A tyrosine on one of the target's strands lay among the lysines and arginines of the neighboring loops, offering a binder a broad ring to rest against. That target was the large ribosomal subunit protein uL24 from a Legionellales bacterium, and its partner was a helical minibinder of 93 residues.

Target sequence: MAMNKIQKSDTVVVLAGKEKGKTGVVQKLDGDYAVVEGLNMLTHYVKRDQQRGTEGALKKMEAPIHLSNLAYYDTKEKKPVKIGFKVLSDGAKIRYNKRTKKEVGK

Starting binder: SFDELKRRAVEAQRRLAASQGRTLSDAEARAILSAEDPMELLQIAGHIGLLHMGGRSDAPEFRRFMRDLFRILGKDPSEMGPFIHILAMVARQ

In silico complex, binder last:
């Protein structure tokens, strides 16, 4: 199966760790990790850029969270959901909420 | 004291930079010394160290440097590998 349960722009909830229970929107995926807006903030150093005239500085940014620690979050039901896959008659592959049977991520 | 641990981290950082023919800048040293807790120190010093290594997070010199940081801070060494993995991912943006 080439389709991920969690995709860019999904709302997800963190299942474990210091961010447990918090939700956010997936900004990007990188392998088995997702970067979630506003969550898992780390301090990093941005090096000096002489061409732009910027000095080195500390910046906060979202660090990746392993997908095993994230679940798709239904913002209407305010619950995490279990995701299923099915192939429509036209060959399109969709994700659906297994409890409600409704397609997600539209 | 935590201030002393930060100064030891700067010393380790200078050794890493020198091993790569580089010099730790005043801005980089100030950033390390500005850390407010051990995790922030690891984040800042780890990222600066990775910059000095040109992103080579698997290099023995970088791994030794990170091990030294974990030892200075009394952190569990089993956490180093996962931390370096995240650090490298953040550095890639």

Every structure and outcome here was computed, so statements about binding reflect the predicted quality of the interface, with no experiment behind them.

At the start, binder helices 2 and 3 flanked that tyrosine, target Tyr45, and helix 3 ran along the strand from Leu42 to Tyr45. Helix 5 covered a neighboring patch around target Tyr33 and Pro64. Each mutant was built on, and compared with, the best design so far, which we will call the reference.

## Mutant 1: positions 44 and 47

Carrying I44E+H47L, the binder was predicted to bind far worse than the reference. In helix 3, Ile44 had packed against target Thr43 and Leu58, and His47 against target His44. The mutant had no reliable bound structure. Burying a carboxylate beside a leucine was a plausible cost, but either substitution could have been responsible.

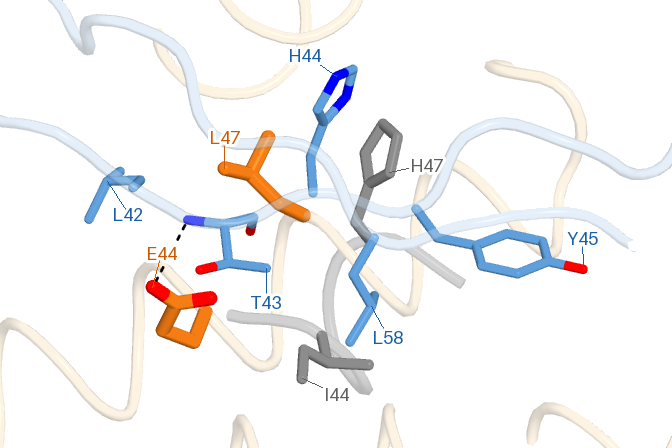
I44E+H47L near target Thr43, His44 and Leu58, with old side chains gray, new ones orange and target residues blue. The close-ups each come from a single predicted structure, whose polar contacts are dashed; only those that persist from model to model count as bonds in the text.

## Mutant 2: position 89

Against the target, the M89S mutant performed far worse than the reference in the prediction. Met89, in helix 5, had stretched across target Asp30, Tyr33 and Pro64. The model could not place the mutant with confidence, probably because a short, polar serine could not cover the same surface.

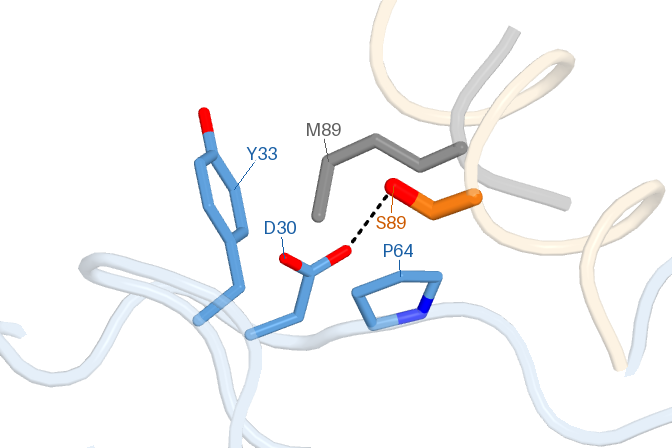
M89S beside target Asp30, Tyr33 and Pro64.

## Mutant 3: positions 43 and 89

With Q43E+M89V on the binder, predicted affinity decreased, and the binding mode became uncertain. Binder Gln43 had rested on target Leu42 and hydrogen-bonded to the backbone of Thr43. Glutamate lacks glutamine's donor group, and valine lacks methionine's reach, so either change may have hurt.

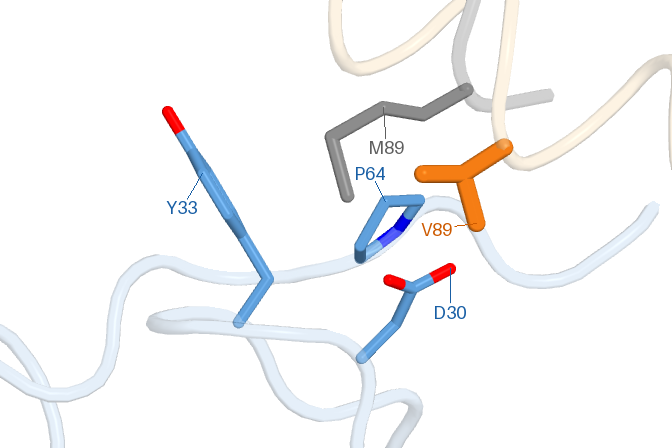
M89V with target Asp30, Tyr33 and Pro64.

## Mutant 4: positions 27 and 86

Per the model, binding after A27L+I86L moved sharply downward. Ala27, in helix 2, had only grazed target Tyr45, while Ile86, in helix 5, had sat against target Tyr33 and Pro64. No dependable complex emerged. Leucine might have crowded the first site or fitted the second less well than its isomer.

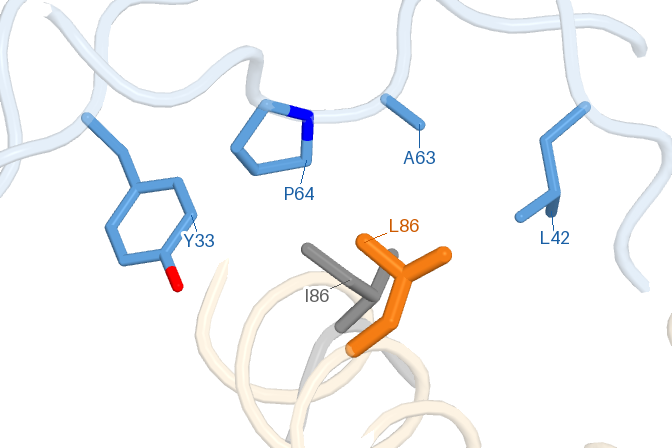
I86L among target Tyr33, Leu42, Ala63 and Pro64.

## Mutant 5: positions 48 and 90

Carrying I48A+V90T, the binder was expected to bind far worse, and it found no convincing placement. Binder Ile48 had leaned on target Tyr45, and Val90 had nestled among target Leu42, His44, Met61 and Ala63. One substitution trimmed away nonpolar surface and the other put a hydroxyl in a largely greasy spot; their costs could not be separated.

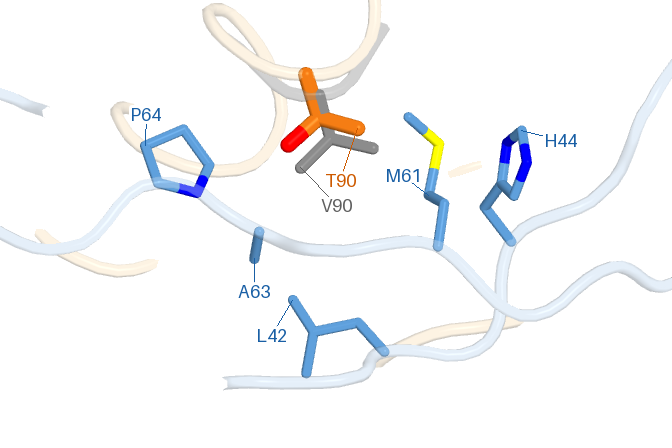
V90T, laid onto the earlier design's pose, near target Leu42, His44, Met61 and Ala63.

## Mutant 6: position 34

The S34E mutant performed on par with the reference in the model. Serine and glutamate alike only brushed target Leu58, suggesting that this helix 2 position was peripheral. Elsewhere, binder Glu40 gained a salt bridge to target Lys60, while binder Leu51 lost contact with Tyr45 and Lys47. The starting design remained the reference.

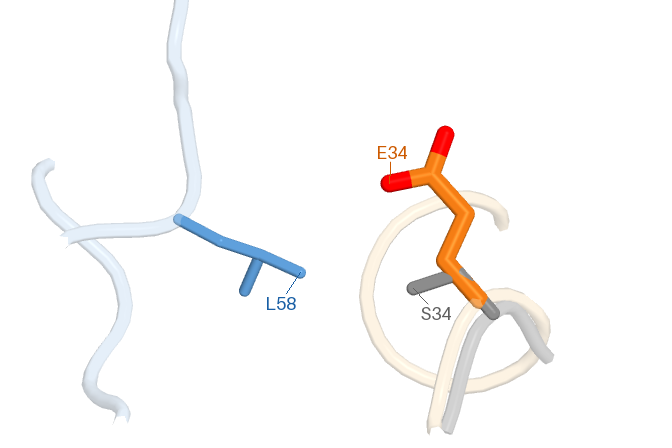
S34E next to target Leu58.

## Mutant 7: positions 27 and 93

With A27D+Q93Y, predicted affinity increased greatly. At the binder's C terminus, Gln93 had scarcely reached target Lys28 and Met61. Tyr93 packed against both, as well as Val35, and hydrogen-bonded to Asp30, a setting that suited a ring with a polar tip. Binder Asp27 formed a salt bridge with target Arg48, although it also approached the like-charged Glu55. Either could have contributed, and both were carried forward in the new reference.

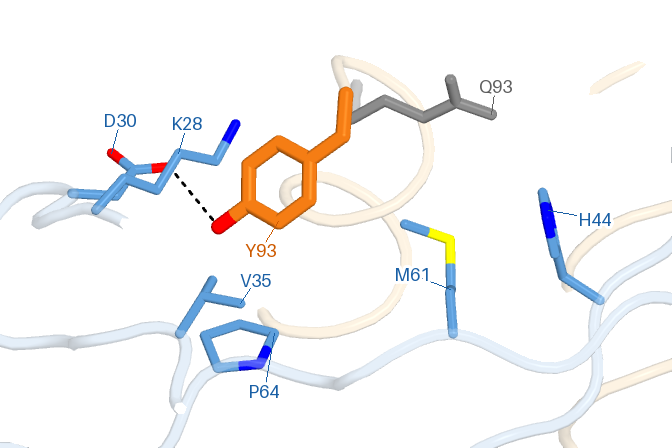
Q93Y among target Lys28, Asp30, Val35 and Met61.

## Mutant 8: positions 85 and 93

Modelled binding after H85R+Y93Q moved downward. Arg85, in helix 5, kept the histidine's contact with target Tyr33 and added a hydrogen bond to it. Gln93 lay against target Lys28 and Met61 but gave up Val35 and the bond to Asp30. That pointed to the value of the tyrosine, although the arginine may have shared the blame.

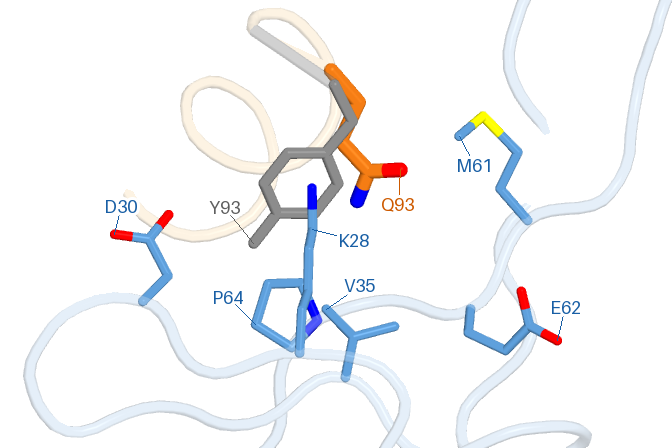
Y93Q with target Lys28, Asp30, Val35 and Met61.

## Mutant 9: positions 28 and 40

Carrying E28D+E40I, the binder was predicted to bind far worse. Glu40, in helix 3, had packed against and hydrogen-bonded to target Thr43, and in this reference it also paired with Lys60. Isoleucine could make neither polar interaction and hardly reached Thr43. In helix 2, Asp28 traded glutamate's packing on target Tyr45 for a salt bridge to Lys47. Several nearby nonpolar contacts also disappeared, and the new bridge apparently did not compensate.

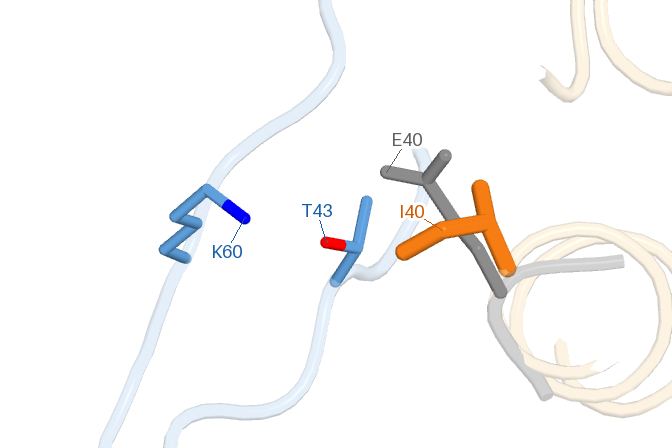
E40I near target Thr43 and Lys60.

## Mutant 10: position 28

The E28N mutant performed far worse than the reference in the prediction. Asparagine hydrogen-bonded to target Tyr45 instead of packing against it, and binder Ala31 lost contact with target Leu58. As with aspartate, the side chain was a carbon shorter, suggesting that covering the ring mattered more than adding a polar bond.

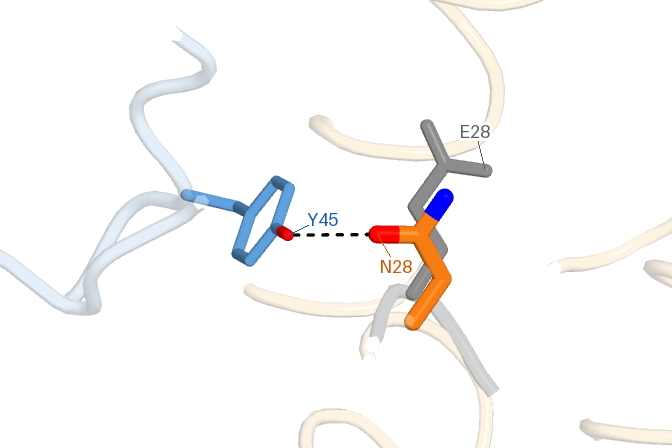
E28N beside target Tyr45.

## Mutant 11: position 47

With H47F, computed affinity increased. In the reference, binder His47 had touched target Leu42 and His44. Phenylalanine kept both and added Thr43, although binder Val90 lost contact with target Ala63. A larger, nonpolar ring probably covered this stretch of strand better. Phe47 was carried forward into the reference.

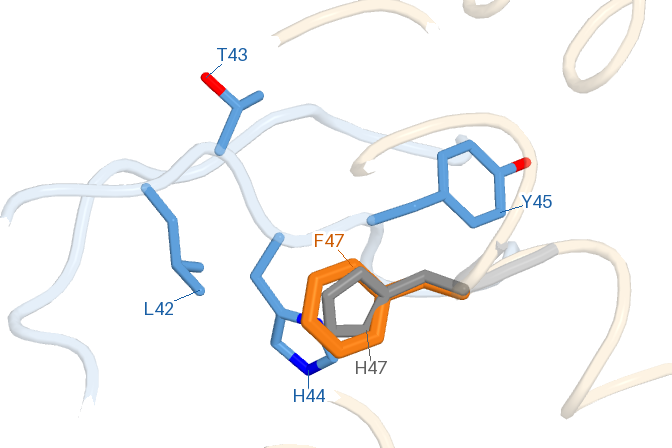
H47F along target Leu42, Thr43, His44 and Tyr45.

## Mutant 12: position 44

Per the model, binding after I44Q moved steeply downward, with no trustworthy bound structure. This time the isoleucine against target Thr43 and Leu58 was replaced alone. Even an uncharged polar side chain fared badly, suggesting a need for nonpolar packing there.

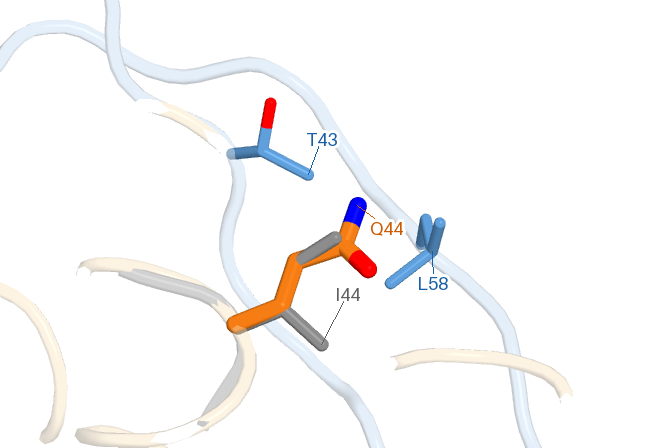
I44Q, laid onto the earlier design's pose, near target Thr43 and Leu58.

## Mutant 13: position 44 again

Carrying I44Y, the binder was expected to bind far worse. Tyrosine still packed against target Thr43 and Leu58, but binder Glu40, one helical turn away, lost its hold on both Thr43 and Lys60. The bulky ring seemed to occupy the site at its neighbor's expense.

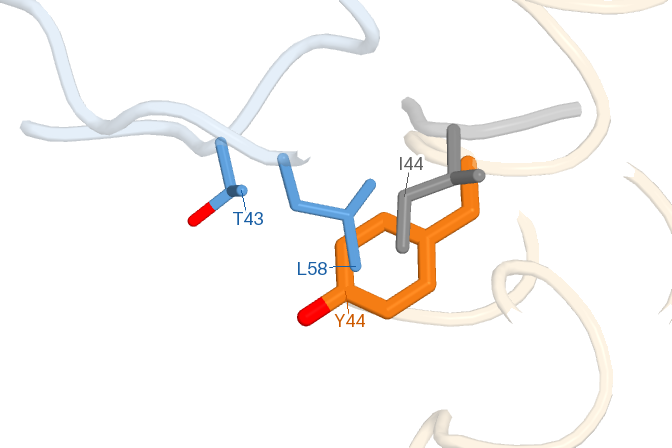
I44Y against target Thr43 and Leu58.

## Mutant 14: position 85

The H85M mutant performed on par with the reference in the model. Methionine lay against target Tyr33 just as histidine had, so this contact apparently did not require a ring. The reference kept its histidine.

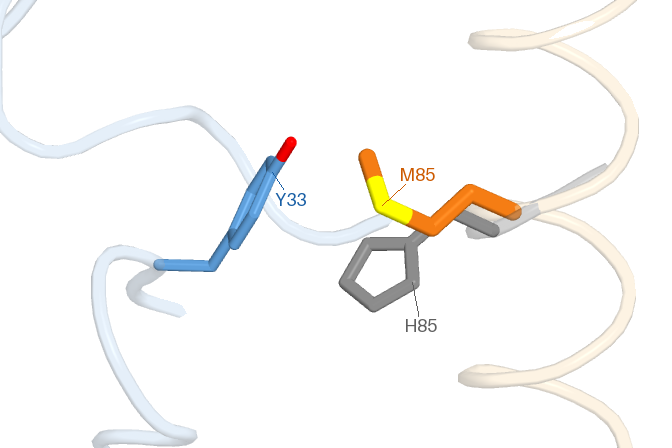
H85M next to target Tyr33.

## Mutant 15: position 47

With F47Y, predicted affinity decreased. The binder's ring kept target His44 but left Leu42 and Thr43 for Tyr45, while binder Leu51 lost its own contact with Tyr45. The added hydroxyl may have been hard to accommodate where phenylalanine had sat.

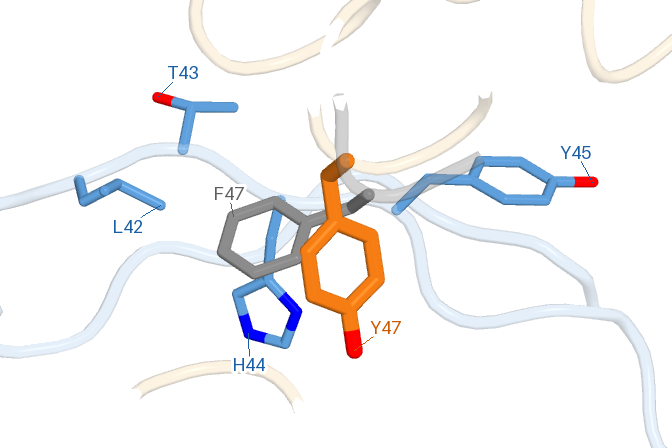
F47Y along target Leu42, Thr43, His44 and Tyr45.

## Mutant 16: positions 27 and 86

Modelled binding after D27S+I86F moved far downward. Binder Asp27, now lying near target Glu55 without its earlier salt bridge, gave way to a serine that hydrogen-bonded to Tyr45. Phe86 contacted target Leu42 and Ala63 in place of Tyr33 and Pro64, and binder His85 also left Tyr33. Disrupted packing of helix 5 seemed the likelier cause, though neither substitution was tested alone.

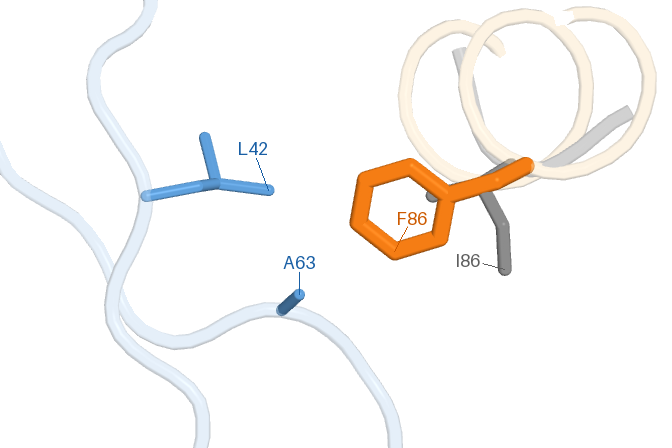
I86F near target Leu42 and Ala63, with the old binder laid onto the new pose.

## Mutant 17: positions 56 and 87

Carrying R56K+L87I, the binder was predicted to bind much like the reference. Neither position 56, in a loop, nor position 87, in helix 5, made lasting contact with the target before or after. These conservative substitutions were not kept.

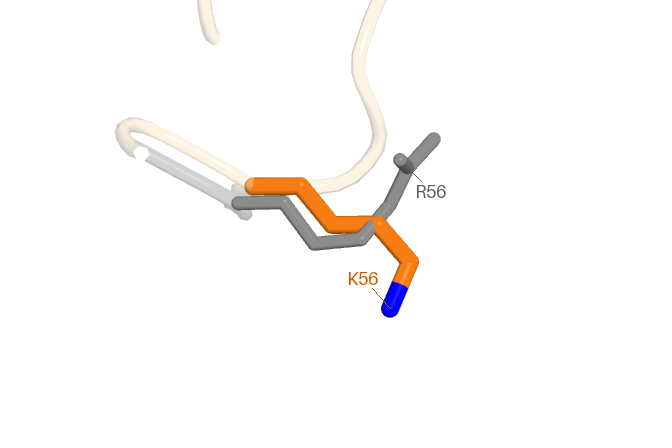
R56K, with no target residue close enough to be drawn.

## Mutant 18: positions 28 and 44

The E28Y+I44V mutant performed on par with the reference in the prediction and did not replace it. Binder Tyr28 preserved the packing on target Tyr45, and Val44 that on Thr43 and Leu58. Binder Ala31 lost contact with Leu58 here too, so that loss alone was unlikely to explain the result for E28N.

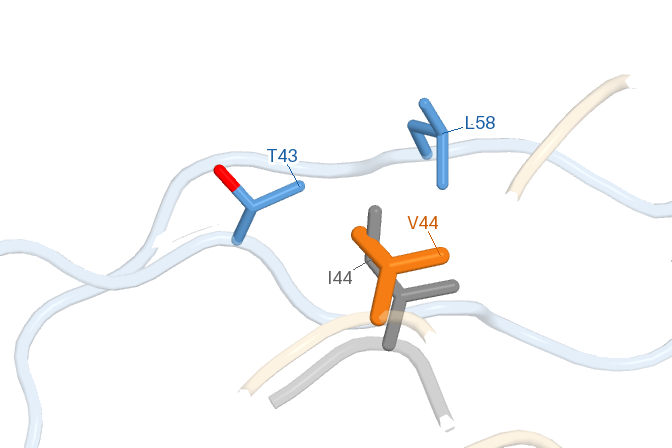
I44V against target Thr43 and Leu58.

## What the target asked of a binder

The best design was mutant 11, carrying A27D+H47F+Q93Y. It had a confidently modelled interface and was predicted to bind far better than the start.

Final binder: SFDELKRRAVEAQRRLAASQGRTLSDDEARAILSAEDPMELLQIAGFIGLLHMGGRSDAPEFRRFMRDLFRILGKDPSEMGPFIHILAMVARY

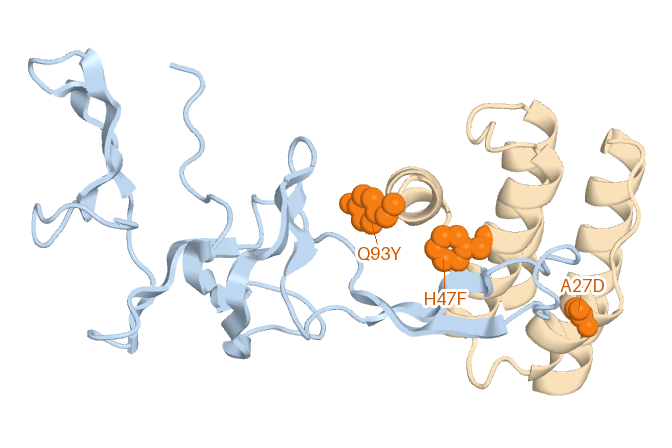
The final complex, with the target pale blue, the binder pale orange and the side chains that differ from the start shown as orange spheres.

Along the target strand from Leu42 to Tyr45, the predictions favored close nonpolar packing. Binder position 44 needed a compact, branched hydrophobe, while position 47 did best with phenylalanine. Target Tyr45 called for a side chain at position 28 large enough to lie against its ring, glutamate or tyrosine, alongside Ala31, Ile48 and Leu51. Binder Glu40 and Gln43 supplied polar links to target Thr43 and Lys60, though neither was tested alone.

Around target Tyr33 and Pro64, the predictions favored keeping the long Met89 and, on evidence from paired substitutions, Ile86 and Val90. Position 85 accepted histidine or methionine. Tyr93 extended the interface across target Lys28, Asp30, Val35 and Met61, while the contribution of its companion Asp27 remained uncertain.

The changes to avoid, by these predictions, were polar or bulky residues at 44, shorter side chains at 28 and 89, a hydroxyl on the ring at 47, and trading established packing for a new hydrogen bond or salt bridge.